# Editing an antibody Fv against the ATP synthase epsilon chain

The surface this antibody covers on the ATP synthase epsilon chain is mostly beta strand, with exposed leucines and a phenylalanine bordered by loops and glutamates.

Target sequence: MARQIHVEVVAVEEAIWAGDADMLVARTTEGELGVLAGHAPLLGQLKEPSEVRVKRPEGDLAWEVAGGFLSVGADGVTVLAESAQPTEPSR

Starting Fv: VH: QVQLQQSGPRLVRPSQTLSLTCAISGDSSRLTVNIDSWIRQSPSRGLEWLGRTVYLARWKNDYAVSVKSRITVNPDTSRNQFTLQLNSVTPEDTALYYCARVQINYRDPTLFFEYWGQGTLVTVSS VL: QSALTQPASVSGSPGQSITISCTGTSSDSGNINYVSWYQQHPDKAPKVLLYEVSKRPSGVSSRFSGSKSGNTASLTISGLQAEDQADYHCSSFVDVFTFVFGGGTKLTVL

Here is the predicted structure of the unmutated complex.
């Protein structure tokens, strides 16, 4: 099964990253969230600070985000943060 | 406080383009995400969301499937406004048109239309 | 053909409680978790009463409450008053920053 989601990570004034991923993992105020293709629409407030990770065949990426939320659609996720800094993905 | 003020013609002939403008005052989009939409209302269909523009590092537009082939919603940052263009109108496009904004705080995101324009009744008739 | 179904009209007498339903056609619990309710008096723009099913913005009377069960969100108005006579609309989002409205419900206070 190779269905992917389109992910955009956006800080207030700039695109941080955009690409396809197998999965996005984030920690919200409601708990840890894993997003795959077909996920129900969702608006999630990110914990502050928290890590957003994307899992991809070509390698995982992660950011430490501050002051943000994510919006989930059927085939896409947008992470909107006041700041986002690349980090090493945690497990 | 954010205020939305609409302008545009109230009578449009069939096959022409309906153009409306929504001027925004009293706010800045810095540190918020603003989803600026057009919504219309008719007795037979109630409220109908038509489309929106939103700035996510670049301007992004999306539209309701029912009008997607005929609609454009554009920001105009130099005039602090956004516009609706609906092409090839028919009498079924007769409705009360509203502009409306969802203003999202990064630290308390909510999705509801908090700010509405005053409404513009547009009649499509010969 | 709205993605959210509301009854066309409801009525009640002063002091009673009434409930207006909003049913999603996709059976997606995410959509039902984000239903908002708007009140609209004649010749006025809609005004939000509730968001995220049951949350009430500042300044909205506690007589307005919301709930969900299955694929249906409900707006309940308790202690019905004459000024509650209005149109009521539910809405939700259906994808990233895209929205739908229900067909609207006319409330008549008898």
């Amino acid at each position: 099964m190779a269905r992917q989601i389109h992910v955009e990570v956006v800080a207030v004034e700039e695109a941080i990253w955009a690409g396809d991923a197998d999965m996005l993992v984030a920690r919200t105020t409601e708990g840890e969230l894993g997003v795959l293709a077909g996920h129900a629409p969702l608006l999630g407030q990110l914990k502050e600070p928290s890590e957003v990770r994307v899992k991809r065949p070509e390698g995982d990426l992660a950011w430490e985000v501050a002051g943000g939320f994510l919006s989930v659609g059927a085939d896409g996720v947008t992470v909107l943060a006041e700041s986002a800094q690349p980090t090493e993905p945690s497990r | 406080q954010v205020q939305l003020q609409q302008s545009g013609p109230r009578l449009v002939r069939p096959s022409q383009t309906l153009s409306l403008t929504c001027a925004i005052s009293g706010d800045s989009s810095r540190l918020t995400v603003n989803i600026d939409s057009w919504i219309r209302q008719s007795p037979s269909r109630g409220l109908e969301w038509l489309g929106r523009t939103v700035y996510l590092a670049r301007w992004k537009n999306d539209y309701a499937v029912s009008v997607k082939s005929r609609i454009t919603v554009n920001p105009d940052t130099s005039r602090n406004q956004f516009t609706l263009q609906l092409n090839s109108v028919t009498p079924e496009d007769t409705a009360l048109y509203y502009c409306a904004r969802v203003q999202i705080n990064y630290r308390d995101p909510t999705l509801f239309f908090e700010y509405w324009g005053q409404g513009t009744l547009v009649t499509v008739s010969s | 053909q709205s993605a959210l179904t509301q009854p066309a009209s409801v009525s009640g007498s002063p002091g009673q409680s009434i409930t207006i339903s909003c049913t999603g056609t996709s059976s997606d619990s995410g959509n039902i978790n984000y239903v908002s309710w708007y009140q609209q008096h004649p010749d006025k723009a809609p005004k939000v009463l509730l968001y995220e099913v049951s949350k009430r913005p500042s300044g909205v009377s506690s007589r307005f409450s919301g709930s969900k069960s299955g694929n249906t969100a409900s707006l309940t108005i308790s202690g019905l008053q004459a000024e509650d006579q209005a149109d009521y609309h539910c809405s939700s989002f259906v994808d990233v920053f895209t929205f739908v409205f229900g067909g609207g419900t006319k409330l008549t206070v008898l």

Every structure and binding effect here comes from a prediction model rather than a bench experiment. Numbering runs sequentially along each chain, and each round edits the current lead and is compared with it.

## Round 1: heavy-chain Y to I at position 106, P to E at position 109

Both sit in CDR-H3, where Y106 lies against target L80, A81 and E82, and P109 against target L43, Q45 and F69. The predicted call: worse.

I106 reaches target V12 but loses E82, while E109 loses target F69. Removing a broad ring or putting charge beside a leucine could each be costly, and the starting design stays.

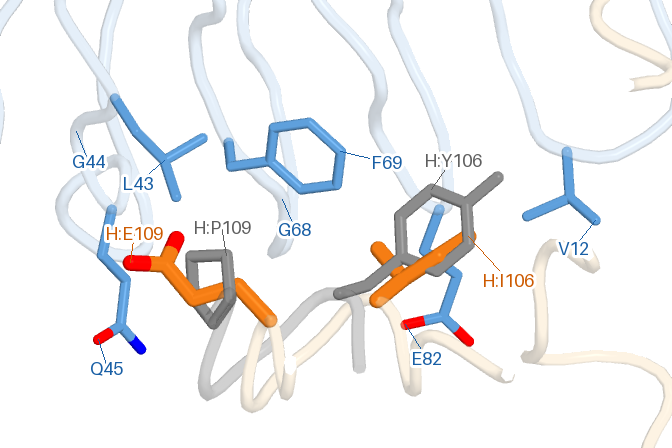
Heavy-chain Y to I at 106 and P to E at 109 (old gray, new orange), with target V12, L43, Q45, F69 and E82 in blue. The close-ups each come from a single predicted structure, whose polar contacts are dashed; only those that persist from model to model count as bonds in the text.

## Round 2: heavy-chain Y to A at position 106, D to S at position 108

Y106 covers target L80, A81 and E82, whereas D108 only grazes target Q45. The predicted consequence is weakened binding.

A106 meets only target G68, and S108 has no lasting contact. Alanine is probably too short to cover the strand.

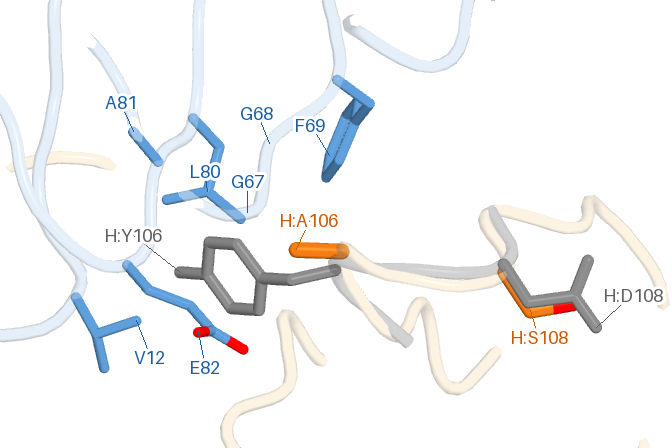
Heavy-chain Y to A at 106 and D to S at 108, near target G68, L80, A81 and E82.

## Round 3: heavy-chain A to G at position 57, light-chain F to W at position 93

A57 in CDR-H2 touches target E14 and A15, and F93 in CDR-L3 rests on target P41, L42 and L43. With these edits, the modeled antibody may well bind less avidly.

G57 only skims the target, while W93 keeps the same partners. The missing methyl, a looser loop or the bulkier ring could be responsible.

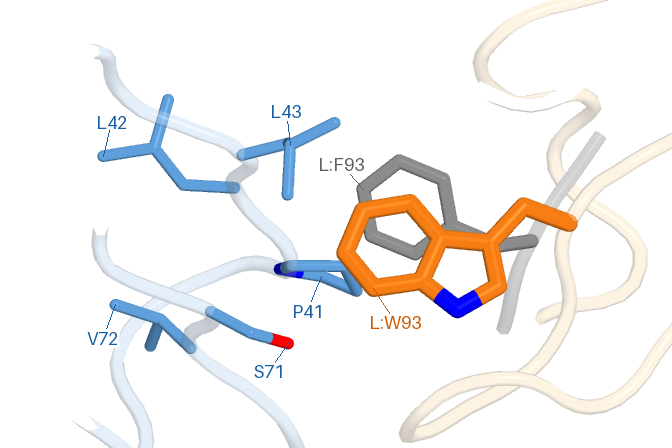
Light-chain F to W at 93, beside target P41, L42 and L43.

## Round 4: heavy-chain Y to N at position 106, P to V at position 109

Y106 again starts on target L80, A81 and E82, and P109 on target L43, Q45 and F69. As modeled, this pair appears to impair binding severely.

N106 makes hydrogen bonds involving backbone with target Q45 and G68 but loses A81, and V109 loses target Q45. The new bonds apparently cannot repay the loss of aromatic surface, proline rigidity or both.

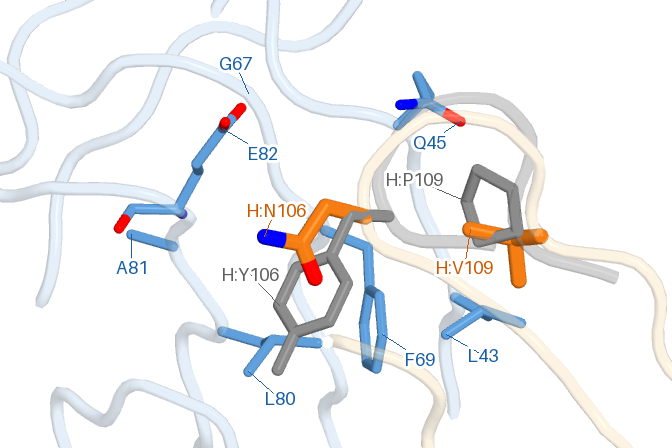
Heavy-chain Y to N at 106 and P to V at 109, near target L43, Q45, F69 and L80.

## Round 5: heavy-chain L to I at position 56, light-chain V to I at position 96

L56 in CDR-H2 contacts target L80, while V96 in CDR-L3 just brushes target S71, V72, G73, G76 and T78. This variant is predicted to bind more tightly than the current lead.

I56 keeps target L80, and I96 settles against target S71, V72 and G73. Elsewhere, heavy-chain L31 gains target E82. The extra carbon at 96 plausibly fills a gap, though neither edit is tested alone. Both carry forward.

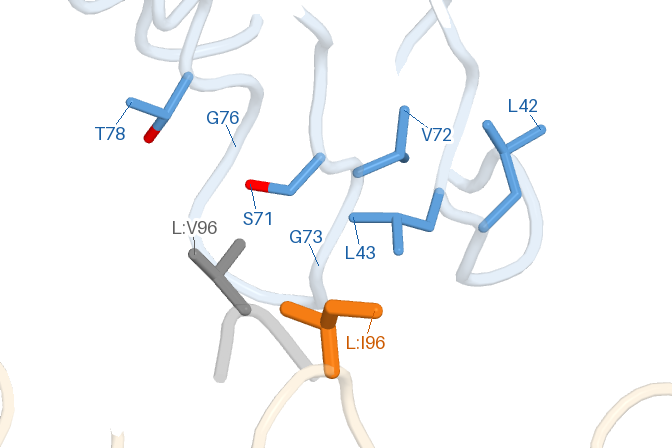
Light-chain V to I at 96, beside target S71, V72 and G73.

## Round 6: heavy-chain A to P at position 57, light-chain S to P at position 29

A57 now sits against target V10 and A15, and S29 in CDR-L1 has no stable contact. The computed call: worse.

P57 adds target E13 and E14, but heavy-chain Y106 loses the hydrogen bond it makes to the target V12 backbone in the current lead. Either proline may distort its loop enough to outweigh the added contact.

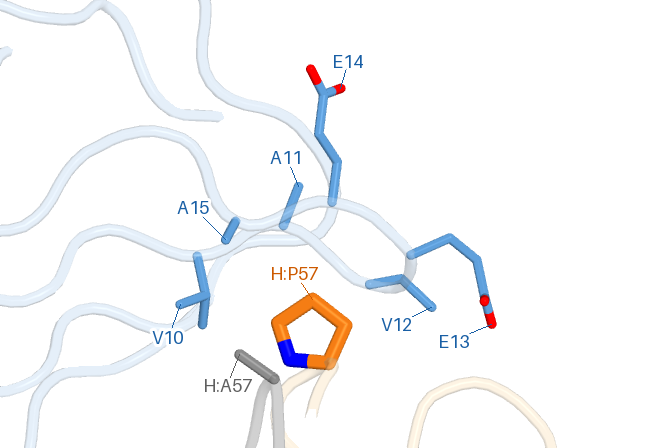
Heavy-chain A to P at 57, beside target V10, E13, E14 and A15.

## Round 7: heavy-chain R to V at position 30, V to Y at position 33

In CDR-H1, R30 has no regular target partner, and V33 touches target F69. The expected consequence is greatly weakened binding.

Y33 keeps target F69, adds L80 and hydrogen-bonds to the V12 backbone, while V30 remains unengaged. However, heavy-chain L31 loses target E82 and heavy-chain Y106 loses target G68, so the new ring may be crowding its neighbors.

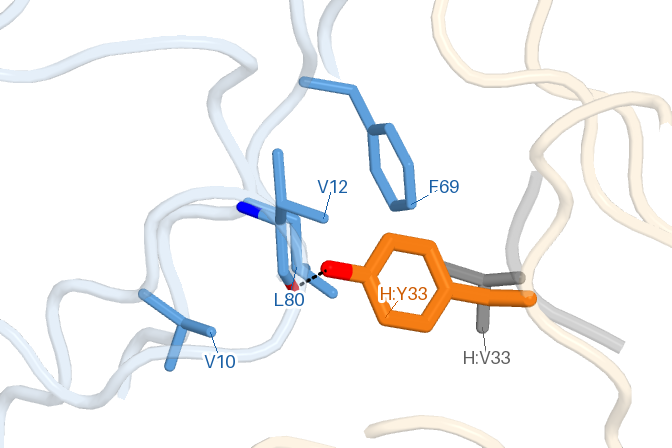
Heavy-chain V to Y at 33, near target V12, F69 and L80.

## Round 8: heavy-chain L to G at position 31, light-chain I to V at position 96

L31 in CDR-H1 contacts target V12 and E82, and I96 contacts target S71, V72 and G73. With both shortened, the antibody is predicted to bind less avidly.

G31 loses its contacts, and V96 only grazes target S71 and G73. Reduced packing at either site is a likely cause, consistent with round 5.

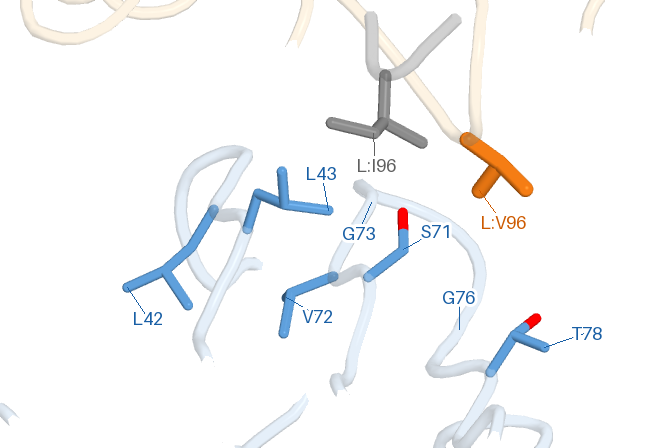
Light-chain I to V at 96, beside target S71, V72 and G73.

## Round 9: heavy-chain I to Y at position 104, R to E at position 107

In CDR-H3, I104 leans on target F69. R107 forms salt bridges with target E48 and E82, plus a backbone hydrogen bond to Q45. The modeled pair appears to impair binding severely.

The antibody shifts on the target, with Y104 against target F69 and L80, and E107 close to target E82. Trading salt bridges for repulsion probably hurts, although the larger ring may contribute.

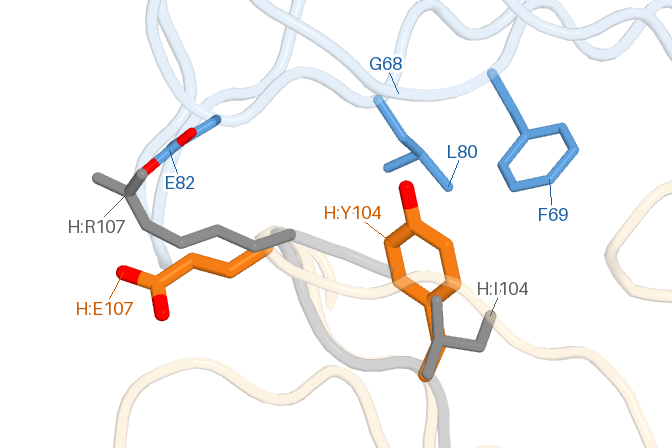
Heavy-chain I to Y at 104 and R to E at 107, near target F69, L80 and E82, with the old binder overlaid on the new pose.

## Round 10: heavy-chain Y to H at position 106, R to Y at position 107

Y106 now spans target V12, G68, F69, L80, A81 and E82, hydrogen-bonding to the V12 backbone. R107 pairs with target E48 and E82. By prediction, this variant may well bind less tightly than the current lead.

H106 covers less and bonds to the target G67 backbone instead. Y107 hydrogen-bonds to target E82, but a neutral hydroxyl is probably a poor substitute for positive charge between two glutamates.

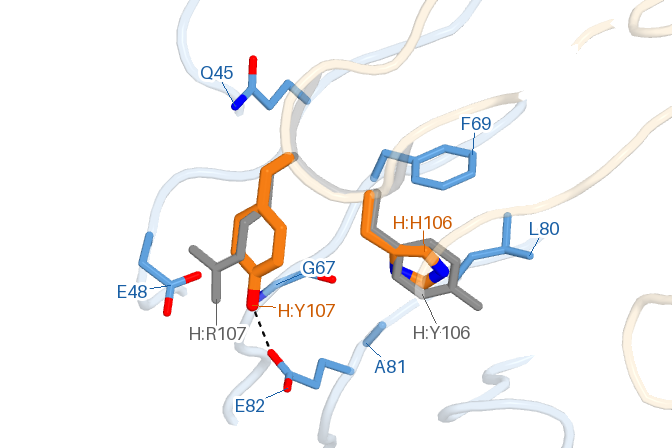
Heavy-chain Y to H at 106 and R to Y at 107, near target E48, G67, F69 and E82.

## Round 11: heavy-chain R to E at position 30, light-chain I to F at position 96

R30 makes no persistent contact, while I96 fits against target S71, V72 and G73. The predicted call: worse.

F96 only brushes target S71, G73 and T78, and heavy-chain Y106 loses its bond to target V12. The ring may fit poorly where a branched chain sits well. E30 stays unengaged, though its charge may also be unwelcome near an acidic surface.

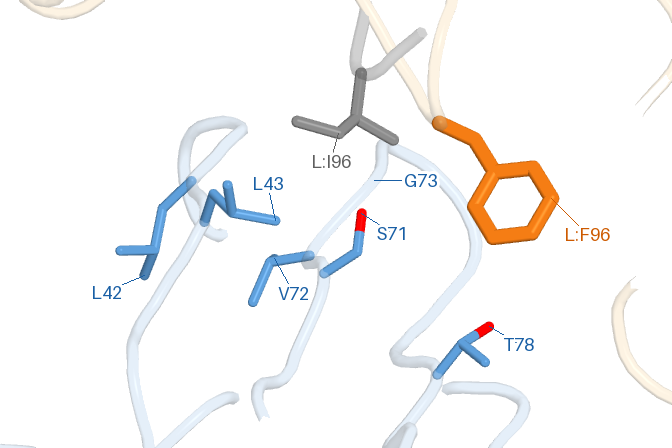
Light-chain I to F at 96, beside target S71, V72, G73 and T78.

## Round 12: heavy-chain L to G at position 31, Y to L at position 106

Both residues touch target V12 and E82, and Y106 also covers target G68, F69, L80 and A81. The computed consequence is weakened binding.

G31 disengages. L106 keeps target G68, F69 and L80, adding a backbone bond to G68, but loses V12, A81 and E82. Leucine seems to offer hydrophobicity without tyrosine's reach, though the glycine may share the blame.

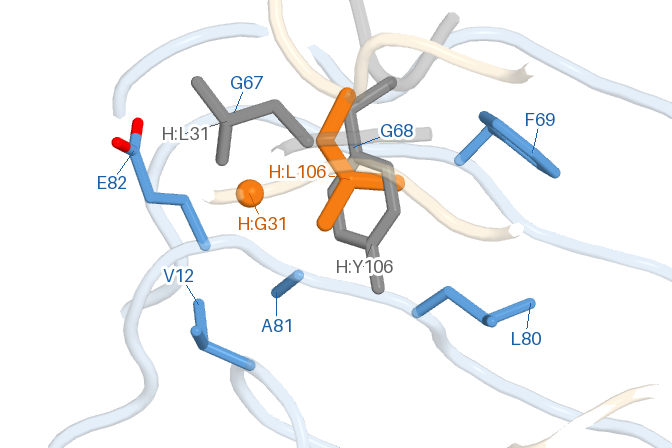
Heavy-chain L to G at 31 and Y to L at 106, near target V12, G68, F69, L80 and E82.

## Round 13: heavy-chain Y to D at position 55, R to W at position 107

Y55 in CDR-H2 lightly touches target E13, and R107 bridges target E48 and E82. With these edits, the antibody is expected to bind far less avidly.

No reliable placement emerges, so contacts cannot explain the result. Chemically, both edits make the antibody more negative near target glutamates, which is plausibly unfavorable.

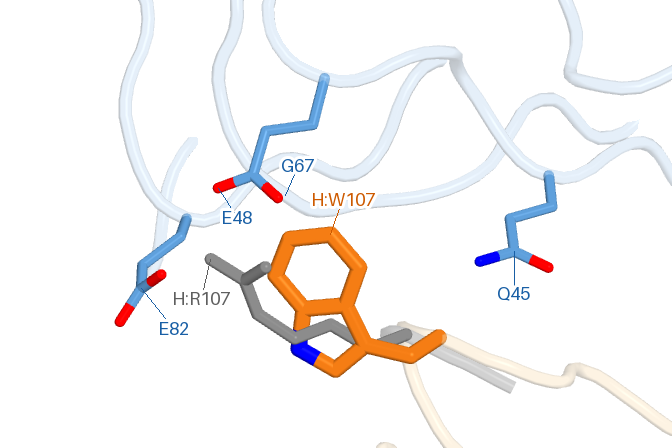
Heavy-chain R to W at 107, with target Q45, E48, G67 and E82.

## Round 14: heavy-chain D to N at position 108, light-chain F to L at position 93

D108 grazes target Q45, and F93 now rests only on target P41. As modeled, this pair appears to enhance binding, and both edits carry forward.

N108 still grazes target Q45, and L93 only skims target P41, so the contacts do not explain the gain. Removing a negative charge beside heavy-chain R107 is one possibility, although serine at 108 does not rescue the tyrosine loss in round 2.

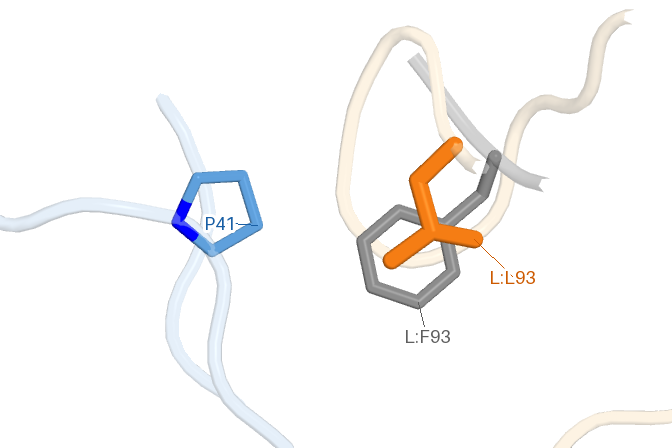
Light-chain F to L at 93, beside target P41.

## Round 15: heavy-chain K to R at position 60, Y to L at position 106

K60 in CDR-H2 forms a salt bridge with target E8. Y106 bonds to the target V12 backbone and covers G68, F69, L80 and A81. This variant is predicted to bind far less tightly than the current lead.

R60 retains the salt bridge, whereas L106 loses target V12 and A81. That points toward the tyrosine edit without isolating it.

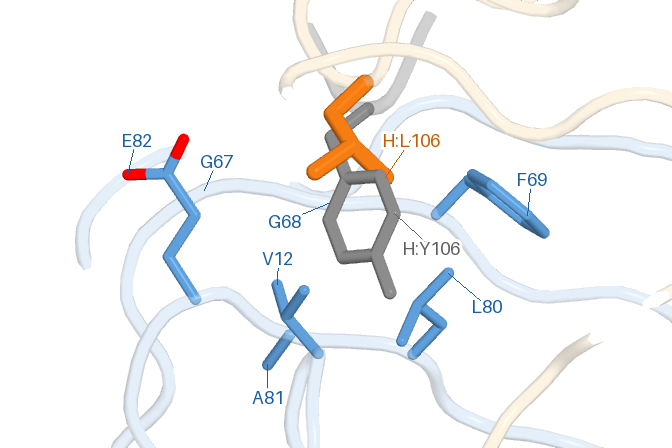
Heavy-chain Y to L at 106, near target V12, G68, F69, L80 and A81.

## Round 16: heavy-chain K to Y at position 60, light-chain N to V at position 31

K60 pairs with target E8, and N31 in CDR-L1 just reaches target P41. The predicted call: about the same, so the current lead stays.

Y60 makes only faint contact with target E8, and heavy-chain R58 also loses its salt bridge there, while V31 settles onto target P41. Either those bridges contribute little or the new packing offsets their loss.

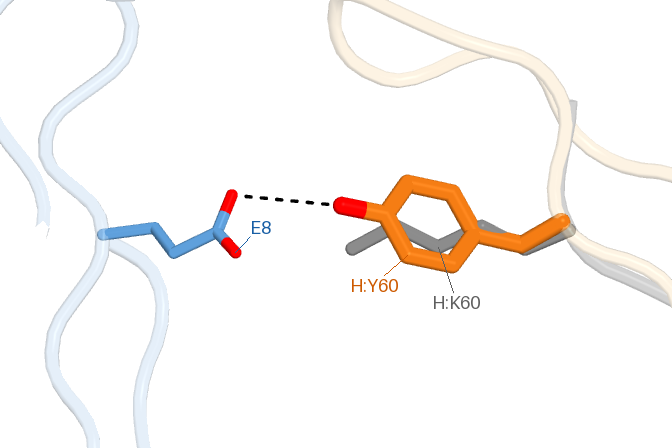
Heavy-chain K to Y at 60, beside target E8.

## The resulting design and what the target wants

The best design comes from round 14 and is predicted to bind far better than the start, with a confidently modeled interface. It carries heavy-chain I56 and N108 and light-chain L93 and I96.

Final Fv: VH: QVQLQQSGPRLVRPSQTLSLTCAISGDSSRLTVNIDSWIRQSPSRGLEWLGRTVYIARWKNDYAVSVKSRITVNPDTSRNQFTLQLNSVTPEDTALYYCARVQINYRNPTLFFEYWGQGTLVTVSS VL: QSALTQPASVSGSPGQSITISCTGTSSDSGNINYVSWYQQHPDKAPKVLLYEVSKRPSGVSSRFSGSKSGNTASLTISGLQAEDQADYHCSSLVDIFTFVFGGGTKLTVL

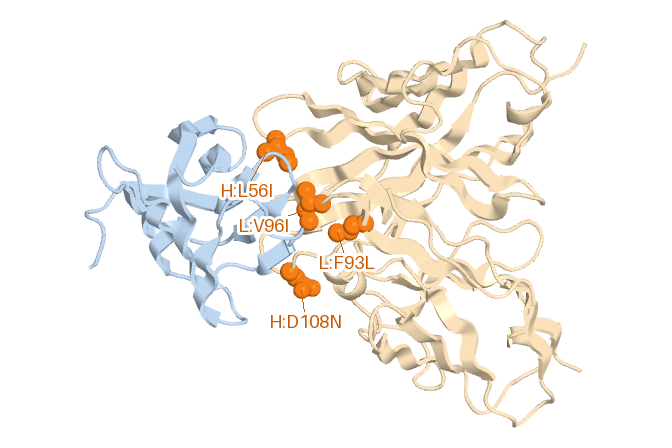
The final complex, with the target pale blue, the antibody pale orange and the changed side chains as orange spheres.

The predictions favor tyrosine at heavy-chain 106, with a ring to cover target G68, F69, L80 and A81 and a hydrogen bond to the V12 backbone. They also favor arginine at heavy-chain 107, between target E48 and E82, and a medium, branched hydrophobe at light-chain 96, against target V72 and G73. All edits come in pairs, so these preferences are inferences.

Around those positions, heavy-chain V33, I56, I104, P109 and L111 and light-chain Y34 cover the hydrophobic patch of target L42, L43, F69 and L80. The salt bridges to target E8 look more negotiable.

The predictions argue against shrinking heavy-chain 31 or 106, removing the positive charge at heavy-chain 107, or adding acidic residues near this surface. They also disfavor variants with larger aromatics at heavy-chain 33 or 104 or light-chain 93 or 96, even when the new ring gains contacts.